The target is dTDP-4-dehydrorhamnose 3,5-epimerase.

Target sequence: MDRGFEETEIDGVALVHTPVYRDERGRLQMIHDQDLFESAGRDVSFQRTLYSRSDRRVLRGLHIQTEPYTEAKLVSCLHGEIFDVAVDLRRGSETYGDAVTVRLSGDGTASLFIPRGFAHGFVALADDSVVHYMSDNEYAPDHASGVHWADHSVGIDWPVTDPVVAERDEKLGSLAAFTERHR

Starting minibinder: NIYLSSEEYFEAIVSRIRRLQRRLNREQRRAREEGATESSRKKIRFIRQALASALARLIAFLLWRKQ

Predicted complex (target, then binder):
Amino acid sequence: MDRGFEETEIDGVALVHTPVYRDERGRLQMIHDQDLFESAGRDVSFQRTLYSRSDRRVLRGLHIQTEPYTEAKLVSCLHGEIFDVAVDLRRGSETYGDAVTVRLSGDGTASLFIPRGFAHGFVALADDSVVHYMSDNEYAPDHASGVHWADHSVGIDWPVTDPVVAERDEKLGSLAAFTERHR
Amino acid sequence: NIYLSSEEYFEAIVSRIRRLQRRLNREQRRAREEGATESSRKKIRFIRQALASALARLIAFLLWRKQ
Repeated sequence: MDRGFEETEIDGVALVHTPVYRDERGRLQMIHDQDLFESAGRDVSFQRTLYSRSDRRVLRGLHIQTEPYTEAKLVSCLHGEIFDVAVDLRRGSETYGDAVTVRLSGDGTASLFIPRGFAHGFVALADDSVVHYMSDNEYAPDHASGVHWADHSVGIDWPVTDPVVAERDEKLGSLAAFTERHR
Repeated sequence: NIYLSSEEYFEAIVSRIRRLQRRLNREQRRAREEGATESSRKKIRFIRQALASALARLIAFLLWRKQ
């Protein structure tokens, strides 16, 4: 299955490689190609995009939208570098509570495809890191939930020890709390 | 910040280790019964690395608590 999709250790989570064109003027990259997803048997229809700009050590996450507003995402780093994380929160998954971690950079070719039922977060490894998101569902703040970035039951080995984290994200609970709340 | 006690912290680490071990056992069994693939070998390799890291974290915590 090497048609732009590189499988990860968690079913459904994949690195998606798209063409990059570079010459003396700079870089052009195709971020999303619907035909690539269709040819890989991935039935997604991205509805919205947004981006964030974060300085080194800024951490955002771990965020999930709950039913009925679950969403698949395509996460790209347009400038700088991030340590990107997807945590499996699918009820009944054999990999529940496990994470995929990957480095994404503005110099790379890969984006991270994250299916519905995952929490997402990242930490910026460079100043002025630009993260682009595509989502296949609407923004539903009343269904916003998540798991604390430092939860040791998830056990993410973050490469930054004192990240800058918004208060909202610091108030997120443990994996155990999420599991109990969303039985 | 999310744990009220060192016991809760300990239980979180142990919970992850138990989960990773169960996952490793399932993937190894699946590979034996259905045949190993590049995908299955990649999964097993990552689980082993994650388990090693989690055990190191447990050891570090136990050493800290002993102080």

All structures and outcomes here are predicted by a model, not measured.

The first step swaps Ile2→Tyr and Tyr9→Glu in the binder. Ile2, in the opening loop, rests against the target's His148, Asp151 and Ser174, and Tyr9, on helix 1, against His152. By the model, the variant is much more likely to bind, and it becomes the incumbent. Tyr2 reaches Gly173 and hydrogen-bonds to Asp151 and, backbone to backbone, to Glu170. The binder's Glu9 hydrogen-bonds to His152, and its Arg57 to the backbone of Ile156. Added polar anchoring probably helps, though neither swap can be credited alone.

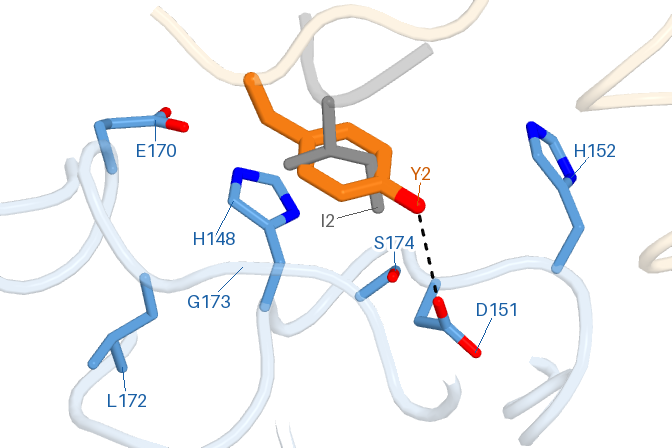
Ile2→Tyr near the target's His148, Asp151 and Ser174, with the old side chain gray, the new one orange and target residues blue. Only one of the repeated predictions is pictured each time, with dashes for its possible hydrogen bonds; some don't hold up in repeat predictions, and the text doesn't count them.

Next come Ala12→Ile, Ile13→Phe and Arg30→Lys, all on helix 1. Ala12 touches the target's His152 and Ser153, Ile13 touches His152, and Arg30 forms a salt bridge with Glu94. Predicted binding becomes far less likely, and the model cannot place the binder reliably. Larger side chains may crowd the His152 loop.

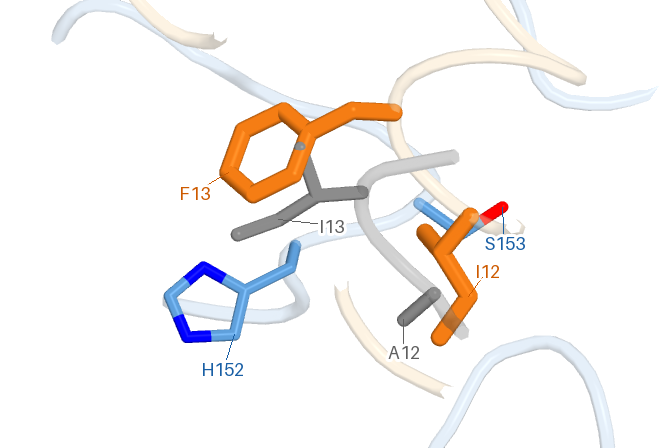
Ala12→Ile and Ile13→Phe beside the target's His152 and Ser153.

Ala12→Leu is then paired with Lys43→Ala. On helix 2, Lys43 lies against the target's Glu9 and pairs with its Asp11. The model rates this design much less likely to bind, again finding no dependable arrangement. Both enlargements of Ala12 suggest a tight space, although the lost lysine could also matter.

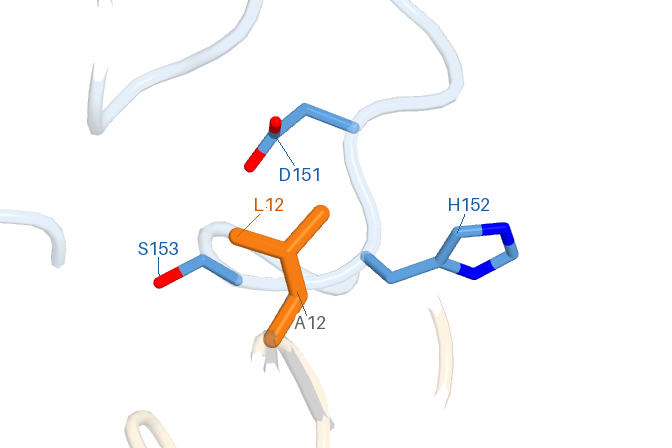
Ala12→Leu, laid onto the earlier design's pose, near the target's Asp151, His152 and Ser153.

Gln21→Glu on helix 1 and Trp64→Arg on helix 2 replace residues with no lasting target contact. The result is more likely to bind, by the model, and becomes the incumbent. Neither new residue engages the target, and the binder's Glu9 loses its hydrogen bond to His152, so the contacts do not explain the gain.

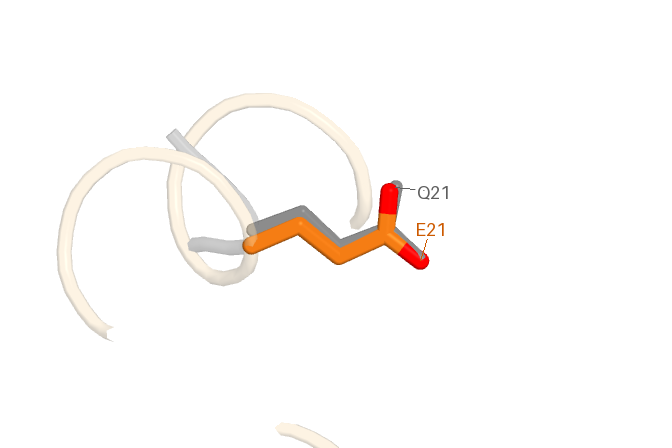
Gln21→Glu, with no target residue close enough to draw.

The following step combines Phe10→Arg and Arg16→Gln on helix 1. Phe10 has no regular target partner, whereas Arg16 lies along the target's Ser153, Val154 and Gly155, hydrogen-bonding to the backbone of the latter two. The model finds binding less likely. Arg10 stays unengaged, and Gln16 keeps only the Ser153 contact and the Val154 bond. The binder's Arg57 also loses its links to Ile156 and Asp157. Shorter, neutral glutamine may be unable to span this loop.

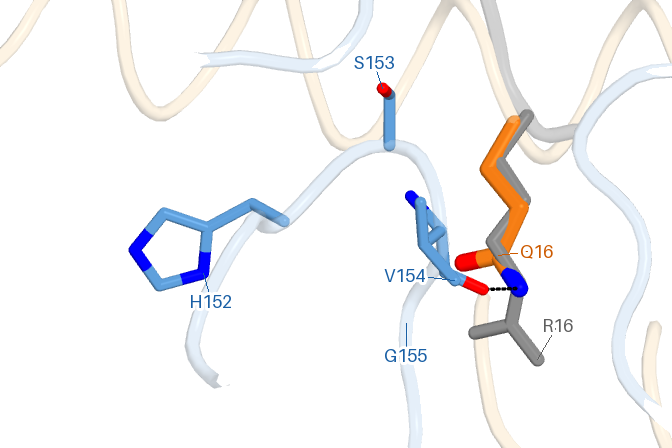
Arg16→Gln beside the target's His152 to Gly155.

Arg30→Lys returns with Phe46→Ile. Arg30 pairs with the target's Glu94, while Phe46, on helix 2, leans on the target's Glu9. The predicted likelihood of binding is about unchanged, and the incumbent stays. Lys30 keeps the salt bridge and Ile46 the contact, suggesting that a positive charge and a nonpolar side chain suffice here.

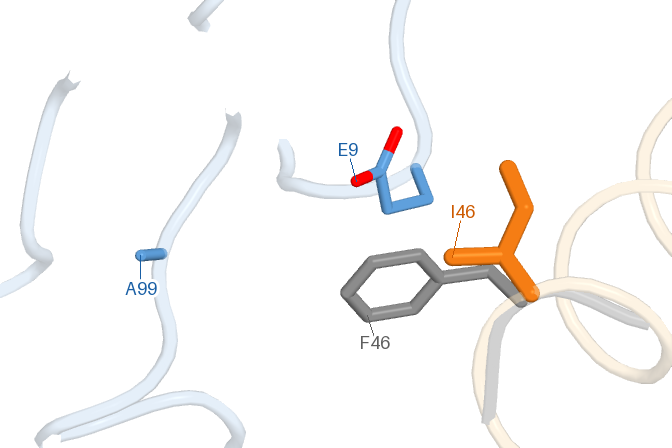
Phe46→Ile near the target's Glu9 and Ala99.

On helix 2, Lys42→Arg accompanies Phe61→Leu. Lys42 hydrogen-bonds to the backbone of the target's Glu7, and Phe61 has no consistent contact. By the model, binding is about as likely as before, and neither swap is kept. Arg42 only grazes Glu7 and Thr8, and Leu61 stays unengaged, so the lysine's bond appears dispensable.

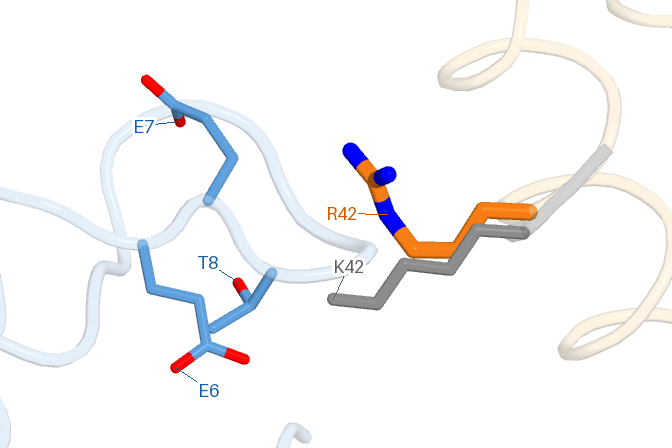
Lys42→Arg beside the target's Glu6, Glu7 and Thr8.

Arg16→Gln and Lys42→Arg together alter the residues bonded to the target's Val154–Gly155 and Glu7 backbones. The model judges binding far less likely and settles on no trustworthy complex. Since Arg42 was tolerated in the previous step, suspicion falls on Gln16.

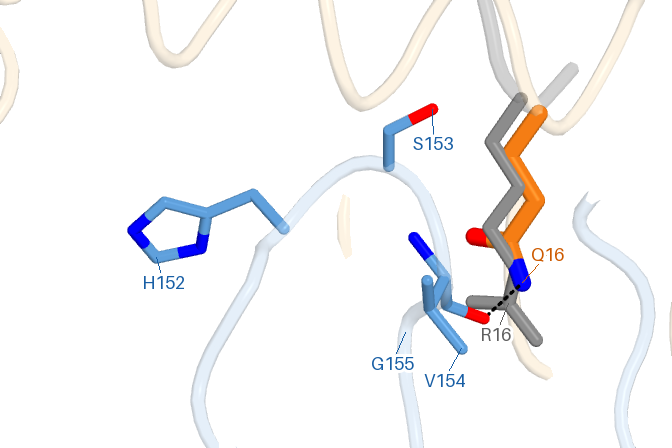
Arg16→Gln with the target's His152, Ser153, Val154 and Gly155.

Arg16→Gln is next combined with Phe46→Ile, changing the residues at the target's Ser153–Gly155 and Glu9. This variant is less likely to bind, by the model. Ile46 holds its contact, but Gln16 misses Gly155 and the binder's Arg57 releases the Ile156 backbone. New contacts from Tyr2 to the target's Ala150 and His152 apparently do not compensate.

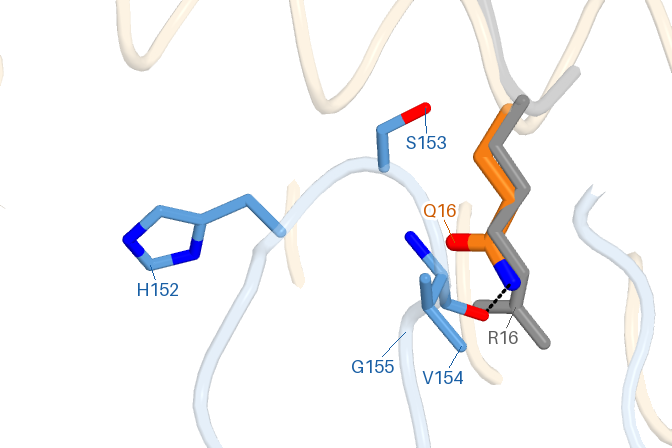
Arg16→Gln near the target's Val154 and Gly155.

Another step takes Arg16→Gln and Phe46→Ile and adds Ala31→Val, at a helix 1 position without steady target contact. Compared with the incumbent, predicted binding is again less likely. Val31 finds no partner, the same bonds to Gly155 and Ile156 disappear, and the binder's Lys43 parts from Asp11. Valine seems to offer no remedy.

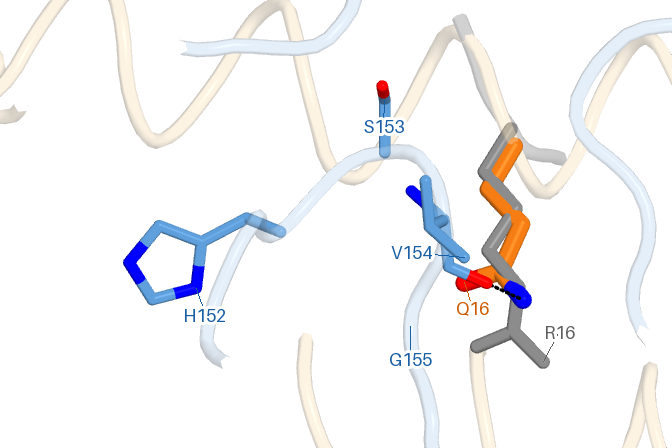
Arg16→Gln alongside the target's Ser153 to Gly155.

Leu20→His and Arg26→Tyr both fall on helix 1. Leu20 brushes the target's Asp98, while Arg26 grips Glu94 through a salt bridge and a backbone hydrogen bond. The model makes this design much less likely to bind. His20 remains marginal, Tyr26 only skims Glu94, and the binder's Arg16, Arg23 and Arg30 lose bonds to Val154, Glu9 and Glu94 respectively. Removing a positive charge from this acidic patch plausibly loosens the helix, though His20 may contribute.

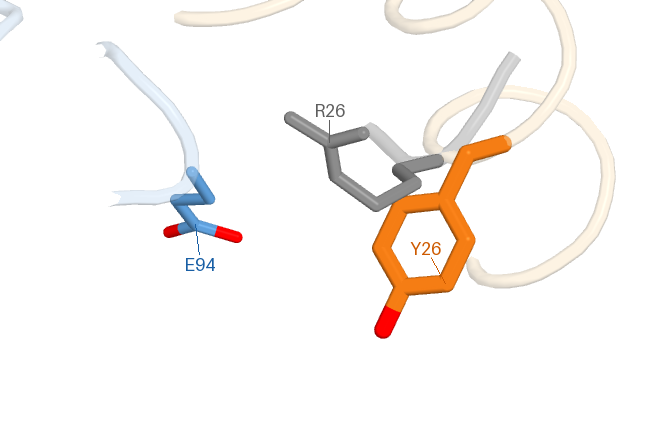
Arg26→Tyr beside the target's Glu94.

Ser39→Leu, Lys42→Arg and Phe46→Ile run along helix 2. Ser39 has no stable partner, Lys42 bonds to the target's Glu7 backbone, and Phe46 meets the target's Glu9. Binding is more likely, by the model, and all three swaps enter the incumbent. Leu39 settles against Glu7, while Arg42 and Ile46 preserve the old contacts. Because those two appeared in neutral variants, leucine's added surface is the likeliest cause, but it is never tested alone.

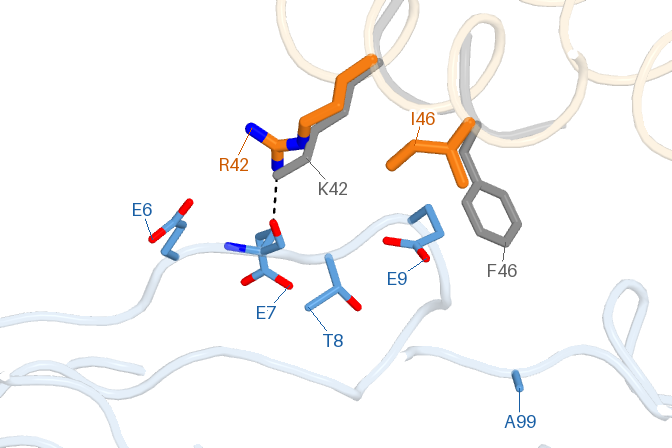
Lys42→Arg and Phe46→Ile near the target's Glu6 to Glu9 and Ala99.

On this background come Ser15→Ala and Arg16→Gln. Ser15 lightly meets the target's Ser153, and Arg16 still spans Ser153 to Gly155. The predicted chance of binding drops sharply. Ala15 loses touch, Gln16 falls short of Gly155, and the binder's Arg19 and Arg57 give up hydrogen bonds to the Ser153 side chain and Ile156 backbone. The hold on this loop seems to weaken as a whole.

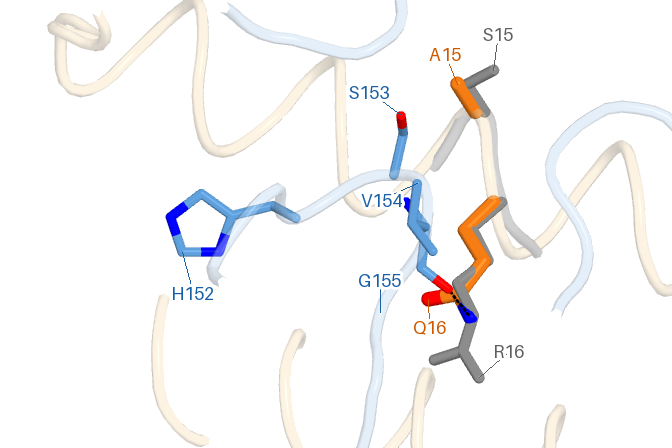
Arg16→Gln and Ser15→Ala beside the target's His152 to Gly155.

Arg16→Gln, at the same target loop, is then joined by Gln49→Arg, at a helix 2 position lacking regular contact. By the model, this design is far less likely to bind. Arg49 gains no partner, and the bonds to the target's Gly155 and Ile156 vanish again. An arginine added elsewhere apparently cannot replace the one at position 16.

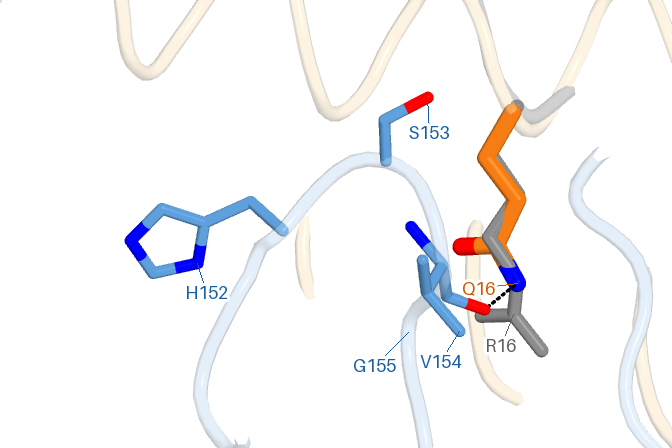
Arg16→Gln facing the target's Ser153, Val154 and Gly155.

Glu34→Arg on helix 1 and Leu55→Arg on helix 2 change residues that do not steadily meet the target. The model sees binding as about equally likely, so the incumbent stands. Neither arginine engages, suggesting that extra positive charge does little without a partner.

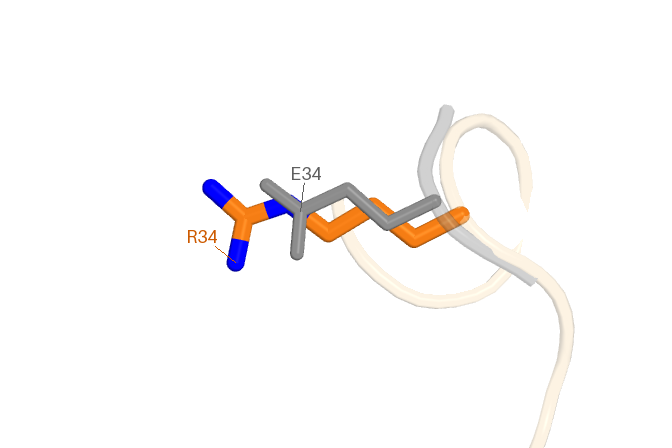
Glu34→Arg, with no target residue near enough to show.

Arg16→Gln and Arg30→Lys alter the residues holding the target's Ser153–Gly155 and Glu94. The variant is much less likely to bind, by the model. The bonds to Gly155 and Ile156 are again missing, and this time Lys30 loses Glu94. Weakening both ends of the helix's contact face may compound the cost.

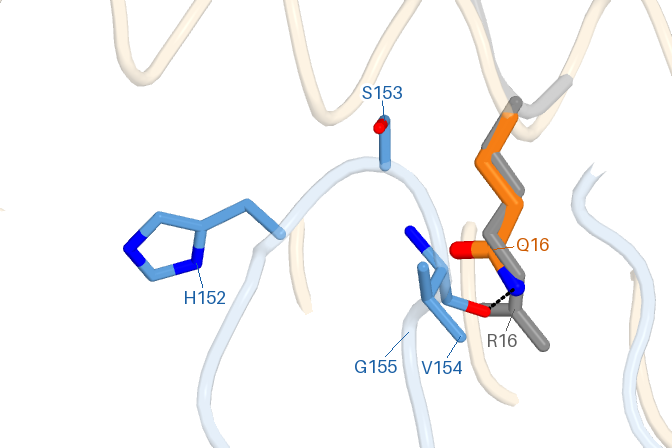
Arg16→Gln next to the target's His152 to Gly155.

The best design overall carries Ile2→Tyr, Tyr9→Glu, Gln21→Glu, Ser39→Leu, Lys42→Arg, Phe46→Ile and Trp64→Arg. By the model, it is far more likely to bind than the starting design, and its interface is confidently predicted.

Final sequence: NYYLSSEEEFEAIVSRIRRLERRLNREQRRAREEGATELSRRKIRIIRQALASALARLIAFLLRRKQ

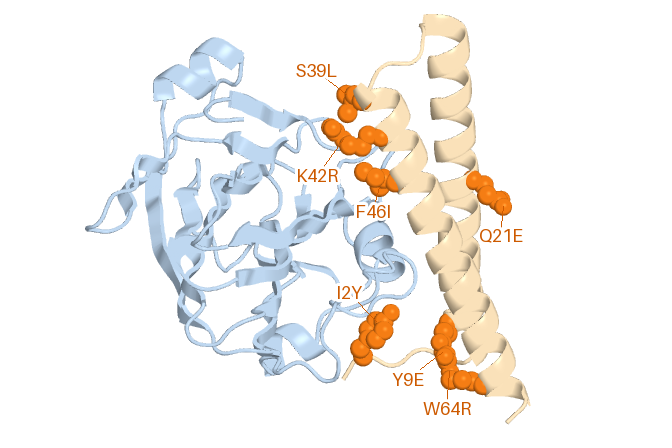
The final complex, with the target pale blue, the binder pale orange and side chains that differ from the start as orange spheres.

The predictions favor a binder whose arginines meet the target's acidic side chains and loop backbones. Arg16 has the strongest support: it bonds to Val154 and Gly155, and every variant with glutamine there is predicted to be less likely to bind, though each carries other swaps. The binder's Arg19 and Arg23 pair with Asp98, Arg26 and Arg30 with Glu94, and Arg57 with Asp157, which Ser53 also hydrogen-bonds. Of these, only positions 26 and 30 were varied.

Around this core, the predictions favor tyrosine at binder position 2 beside Asp151, together with glutamate at 9 and a small residue at 12 against His152. Along the target's Glu7–Glu9 stretch, they favor leucine at 39, with lysine or arginine at 42 and phenylalanine or isoleucine at 46. The changes to avoid are added bulk at 12 and 13, and loss of the long, positive side chain at 16 or, less certainly, at 26.